Side-chain swaps in a minibinder against a TlpA family protein

The target is a TlpA disulfide reductase family protein from unclassified Ideonella.

Target sequence: MTLKTLTLSLLLPLLLATTAGATQAQSDSPSTRPTLSGHTSRGEELDLAQWRGQVVLVYLWSTDCPVCLDRLPELRRNLAGWRGRPFVIVAVNQDTRMADFKAYEQALDAVSPPAPQMKLVWRRDPAHRDNLGDQPVRQPTTLLLNRDGVLVKEVRGGWPAGTWDEIAELVLN

Starting binder: MNLSKEEVEFIREIVKTLMYLFEYLAYLLEKAANSGDDDDDTKREIEILKALIQIVMKLIKILMRILDNN

The predicted pose of the binder on its target:
Amino acid sequence: MTLKTLTLSLLLPLLLATTAGATQAQSDSPSTRPTLSGHTSRGEELDLAQWRGQVVLVYLWSTDCPVCLDRLPELRRNLAGWRGRPFVIVAVNQDTRMADFKAYEQALDAVSPPAPQMKLVWRRDPAHRDNLGDQPVRQPTTLLLNRDGVLVKEVRGGWPAGTWDEIAELVLN
Amino acid sequence: MNLSKEEVEFIREIVKTLMYLFEYLAYLLEKAANSGDDDDDTKREIEILKALIQIVMKLIKILMRILDNN
């Protein structure tokens, strides 16, 4: 075995790697087509793109936001009425400490069963990627995505009357 | 801190009670915020409810950390 054969083997993989072009495709504005990927609090892989055909509600919150916290138990309870419907909730936690997020999730599970249609994610997870804006985004913030993944409503703060009716129209139509 | 099985279970029951209290306080906050009243008494009630919710949530976080360390 000669030194020349080793050098030839190493150069061939390097030459193949140099043919990849760096092209940045201009995508839709992040404000009109939200993206989010990473892992749920339970370790499941998550990507918003996997829910095309479903209405997605993205909810930004933290344990230090009292107004945020009155919504989460309501969302989980209401999902029982949406079982089998094309509707998913992604609750995006913005706590700086994962321990605070996990403590709340465990406490919530103690008083109500987990809902399969509600996913909780920690926004500061190293694998987490999104185009939702600042870190943190003002909270509470609700993003409502239609079945094509297009942002159709943004609610900052408390929900206006009729917000559930708007969700129902998207899910049923 | 080393806790017995009985002490761990007691702390879990306290956490469940605090979560029910939290849900009740959250309901009252939503009711006050949706009342349409903008007087000083309603604004004070909202501020008190926010403070109570923060206290209850802090207690829940502390107790859950104690359980996780055991």

All structures and outcomes here are computed predictions, not experimental measurements.

1. What happens if the starting binder, our first reference, takes M19→H in helix 1 and D68→E in helix 2? Prediction: The pair is deleterious. Neither design settles reliably on the target, so contacts cannot tell us why.

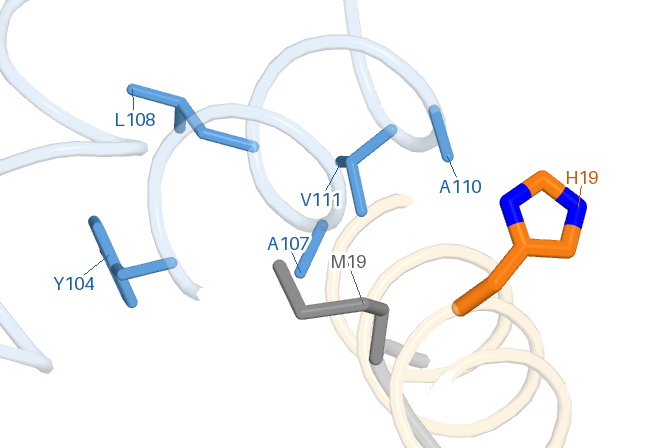
M19→H with target Y104, A107, L108, A110 and V111; the old side chain is gray, the new one orange and the target's residues blue. These views use one predicted model apiece and draw its polar contacts as dashes; the text follows the consensus of the predictions, so the two can differ.

2. What does E23→P do in helix 1? Prediction: It greatly strengthens binding. The binder now adopts a well-defined pose, with P23 grazing target D70. Removing a negative charge near that aspartate may relieve repulsion, and proline may also reshape the helix. This design becomes the reference.

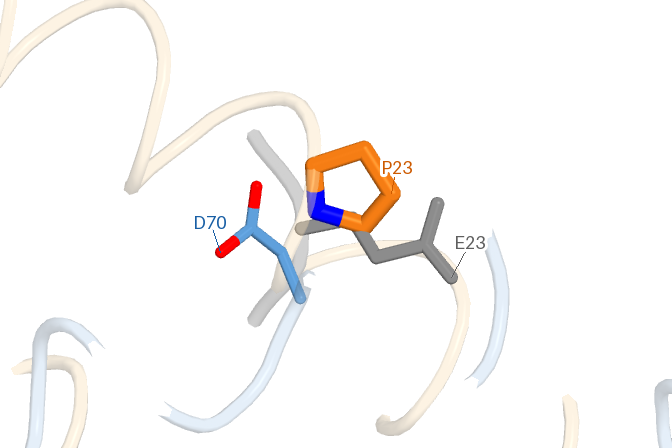
E23→P beside target D70.

3. How does K61→V fare in helix 2? Prediction: Binding is much weaker. K61 hydrogen-bonds to target T63 and forms salt bridges with target D64 and D100. Short, uncharged valine can do neither, which probably explains why the pose is lost.

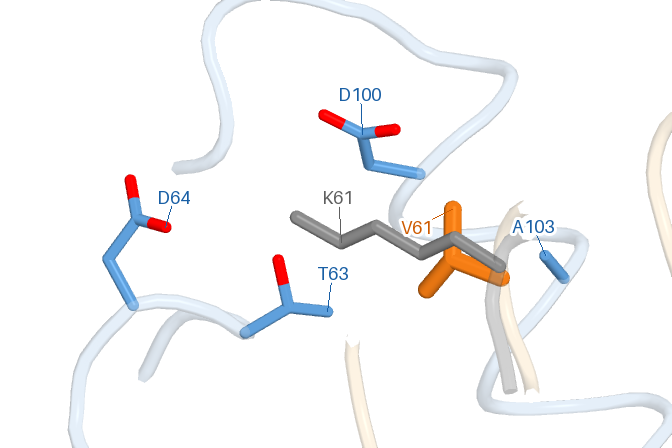
K61→V with target T63, D64, D100 and A103.

4. And R65→V, one turn farther along? Prediction: The swap is strongly deleterious. R65 sits near a like charge, target R97, so removing it might seem helpful, yet the variant has no dependable placement. The contacts do not explain this.

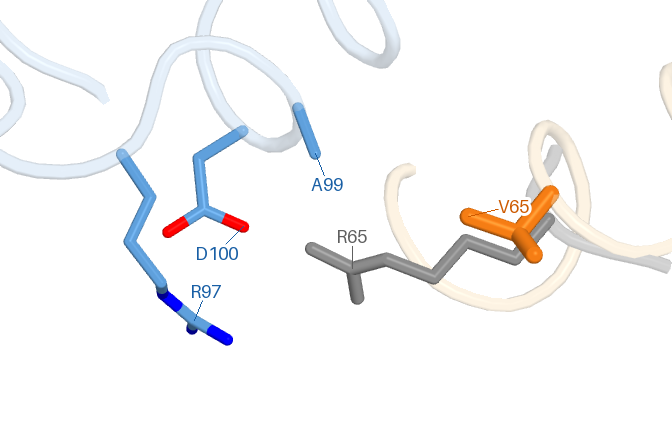
R65→V with target R97, A99 and D100.

5. What follows from K16→M in helix 1 with I60→L in helix 2? Prediction: Together they weaken binding sharply. K16 rests against target A110 and V111, while I60 brushes target A103 and A107. The variant's pose is uncertain; the lost charge or the altered branching could be responsible.

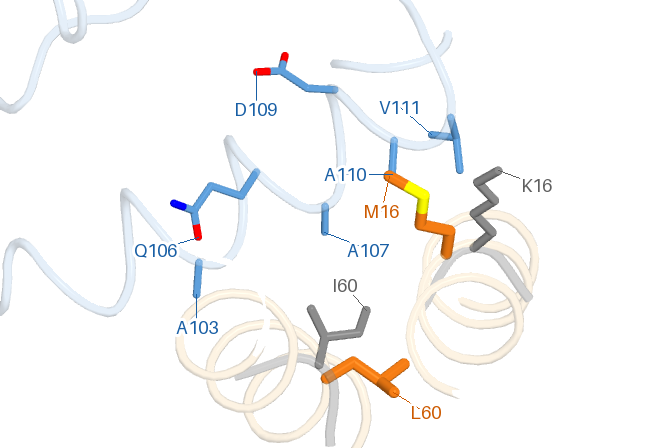
K16→M and I60→L with target A103, Q106, A107, A110 and V111.

6. Suppose helix 2 takes I60→K and R65→F? Prediction: The effect is highly deleterious. No clear pose remains. Lysine brings charge toward the nonpolar target A103 and A107, which may be costly, but replacing R65 was damaging by itself in round 4.

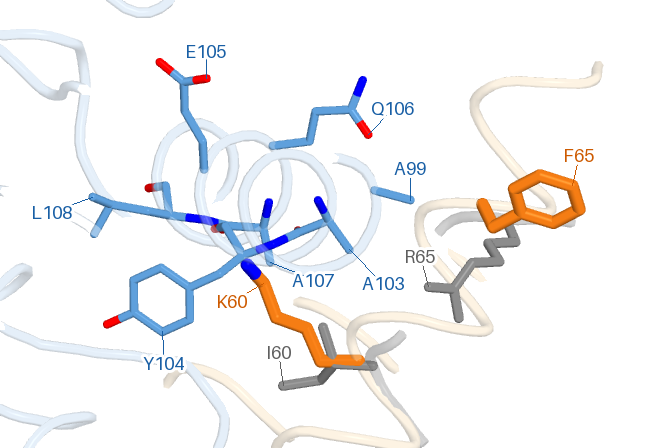
I60→K and R65→F with target A99, A103, Y104 and A107.

7. What about M19→F in helix 1 with K61→R in helix 2? Prediction: Binding weakens greatly. M19 lies against target Y104, A107, L108 and V111, and K61 pairs with the target's aspartates. The swaps preserve hydrophobicity and charge, respectively, so the loss of a settled pose suggests that shape matters at one site or both.

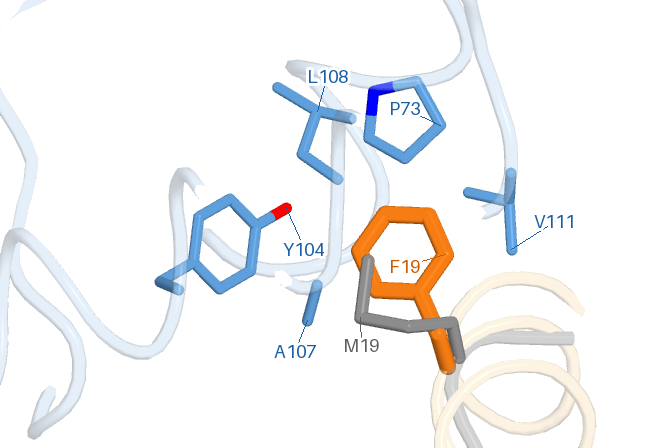
M19→F with target P73, Y104, A107, L108 and V111.

8. How does the binder respond to A26→V in helix 1 and K50→L in helix 2? Prediction: It binds far more weakly. A26 meets target D70 and K50 meets target P66, whereas the variant cannot be placed reliably. Valine may crowd the aspartate, or leucine may substitute poorly for lysine's flexible, charged chain.

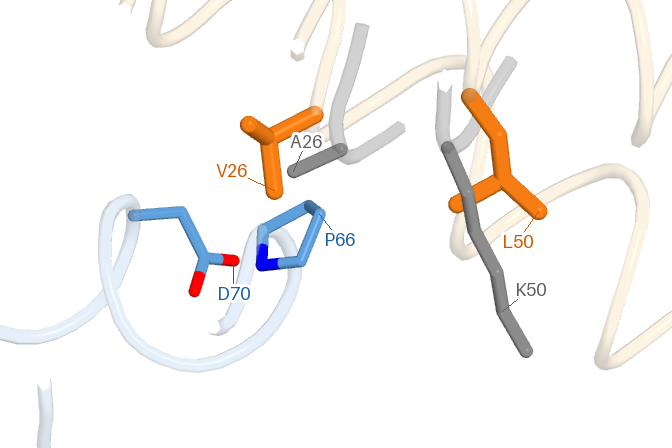
A26→V and K50→L with target P66 and D70.

9. What if helix 1 carries Y20→V and P23→I? Prediction: The combination is strongly deleterious. Y20 covers target V111, and P23 lies at the edge of target D70. The pose disappears, perhaps because it depends on the proline that established it, though shrinking Y20 could contribute.

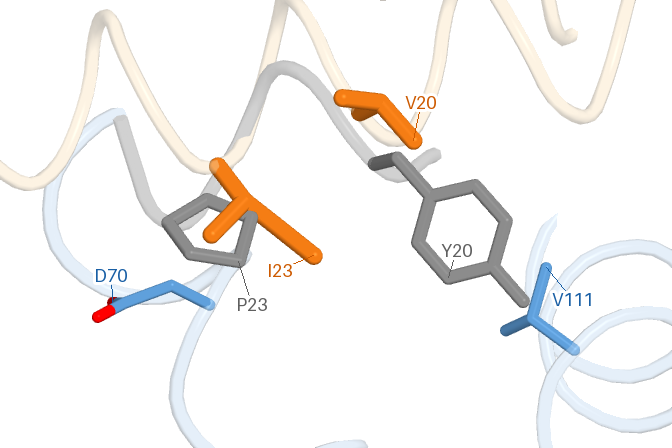
Y20→V and P23→I with target D70 and V111.

10. And Y20→V paired with M57→K in helix 2? Prediction: These swaps weaken binding severely. M57 nestles among target T63, L69 and Y104, where lysine would plausibly bury a charge. No stable placement emerges, but the change beside target V111 may share the blame.

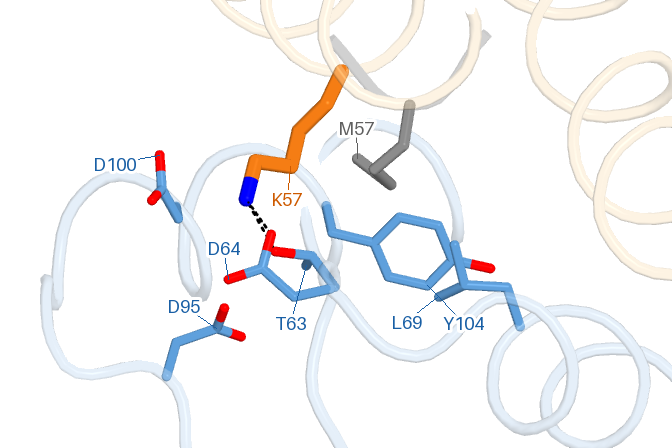
M57→K with target T63, D64, L69, D95, D100 and Y104.

11. Where does F10→L in helix 1 lead when joined to K50→L? Prediction: To much weaker binding. The pose is again unresolved. F10 has no consistent target contact, so suspicion falls on losing K50 against target P66, as in round 8, although F10 could support the binder's own fold.

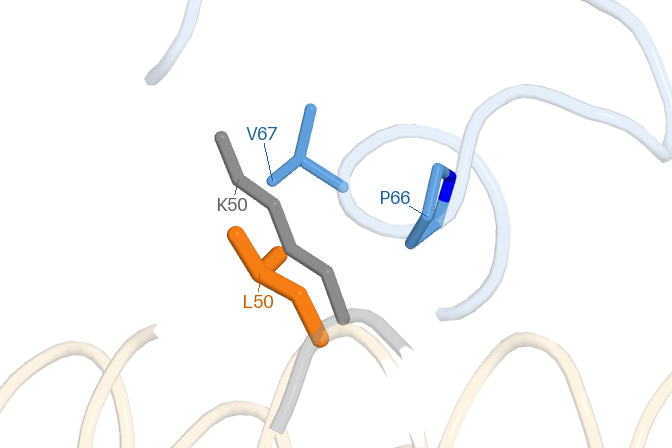
K50→L with target P66 and V67.

12. What comes of Y20→R in helix 1 and M64→V in helix 2? Prediction: The pair is beneficial. R20 only skims target V111, which tyrosine leaned on, while V64 keeps methionine's contacts with target A103 and Q106. These contacts offer no obvious reason for the gain, and neither swap is tested alone. Both enter the reference.

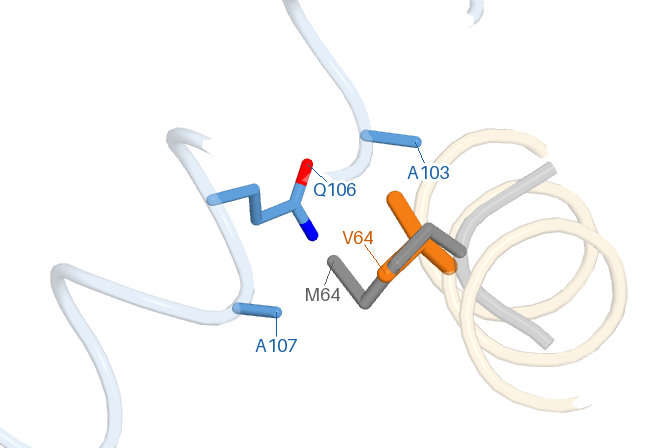
M64→V with target A103, Q106 and A107.

13. How do K16→R in helix 1 and Q54→E in helix 2 play out? Prediction: They greatly weaken binding. Q54 hydrogen-bonds to the backbone of target T63 and touches target D64 and P66. Glutamate lacks the amide's hydrogen-bond donor and puts negative charge beside an aspartate. That may undo the pose, as might a bulkier arginine against target A110 and V111.

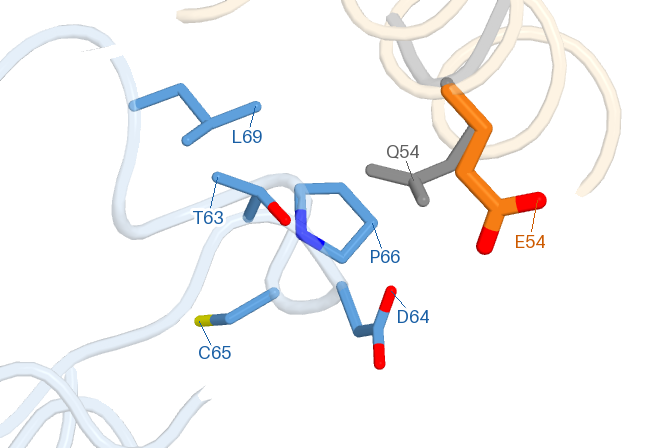
Q54→E with target T63, D64, C65, P66 and L69.

14. What is the effect of F22→Y in helix 1 alongside K50→L? Prediction: It is highly deleterious. F22 presses against target L69 and D70, where an added hydroxyl may fit poorly. However, every variant carrying K50→L beside target P66 has lost its pose, including this one, so tyrosine's part is unclear.

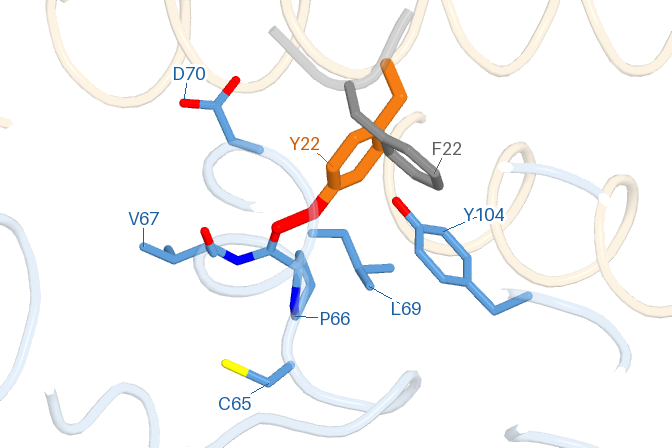
F22→Y with target P66, L69, D70 and Y104.

15. Suppose we combine P23→Y in helix 1 with D68→Q in helix 2? Prediction: Binding is far weaker. In the current reference, P23 sits against target D70 and D68 hydrogen-bonds to target Q106. The variant finds no definite pose. As in round 9, losing proline is a plausible cause, but the second swap prevents certainty.

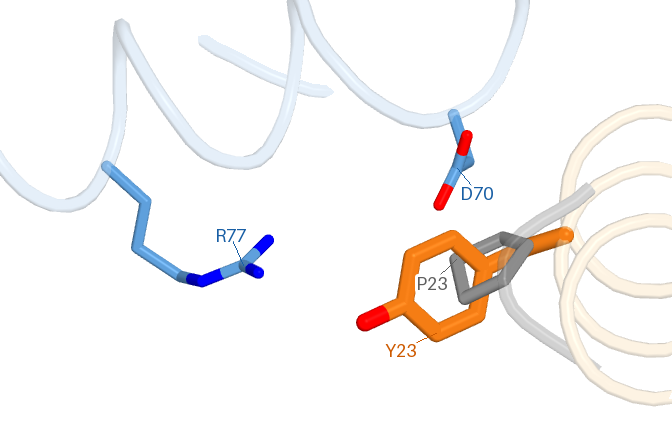
P23→Y with target D70 and R77.

16. What does M19→F do in the company of D68→N? Prediction: Together they strengthen binding. F19 keeps methionine's contacts with target Y104, A107, L108 and V111 and also reaches target P73. N68 preserves the hydrogen bond to target Q106, and binder R20 settles onto target V111. The ring may fill this hydrophobic patch more fully, though neither swap can be credited alone. This points toward K61→R as the problem in round 7, albeit on a different background. The reference takes both swaps.

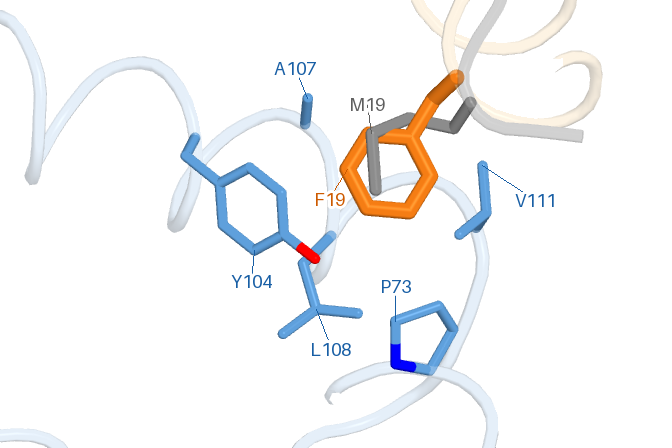
M19→F amid target P73, Y104, A107, L108 and V111.

17. How about M57→T and I60→Q, both in helix 2? Prediction: They are strongly deleterious. The binder's placement becomes unreliable. Threonine is probably too short to span target T63, L69 and Y104 as methionine does, and glutamine brings a polar group toward target A103 and A107.

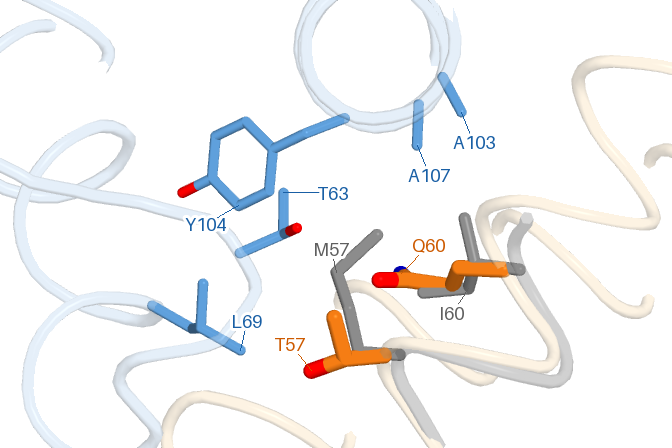
M57→T and I60→Q with target T63, L69, A103, Y104 and A107.

The best design is the reference from round 16, carrying M19→F, Y20→R, E23→P, M64→V and D68→N. It is predicted to bind far more strongly than the starting binder.

Final binder: MNLSKEEVEFIREIVKTLFRLFPYLAYLLEKAANSGDDDDDTKREIEILKALIQIVMKLIKILVRILNNN

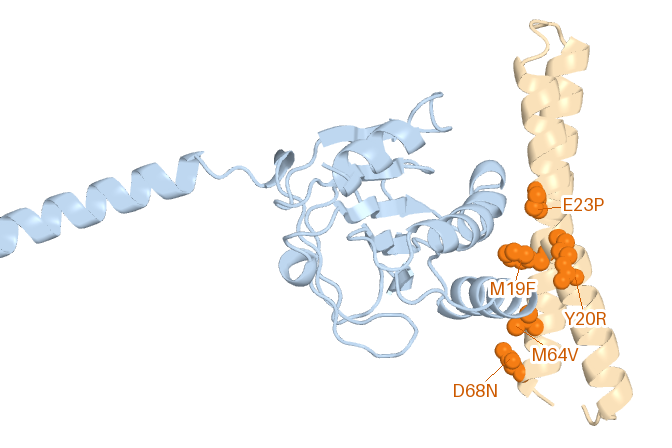
The final complex, with the target pale blue, the binder pale orange and side chains that differ from the start as orange spheres.

What, then, does this target want? On binder helix 1, the predictions favor a large hydrophobic side chain at 19, facing target P73, Y104, A107, L108 and V111, with V15, K16 and R20 around that patch. Binder F22 covers target L69 and D70, and small A26 also meets that aspartate. Proline in place of glutamate at 23 is the only swap predicted to be beneficial on its own.

On helix 2, they favor K50 and I53 against target P66, an amide at 54 for the backbone of target T63, and a long nonpolar methionine at 57. Lysine at 61 engages target T63 and D100, compact V64 meets target A103 and Q106, and N68 supplies a hydrogen bond to that glutamine.

The predictions argue most directly against valine at binder positions 61 and 65. With less certainty, since the swaps come in pairs, they also disfavor replacing P23 or K16, leucine at 50, an acid at 54, and polar or charged side chains at 57 and 60.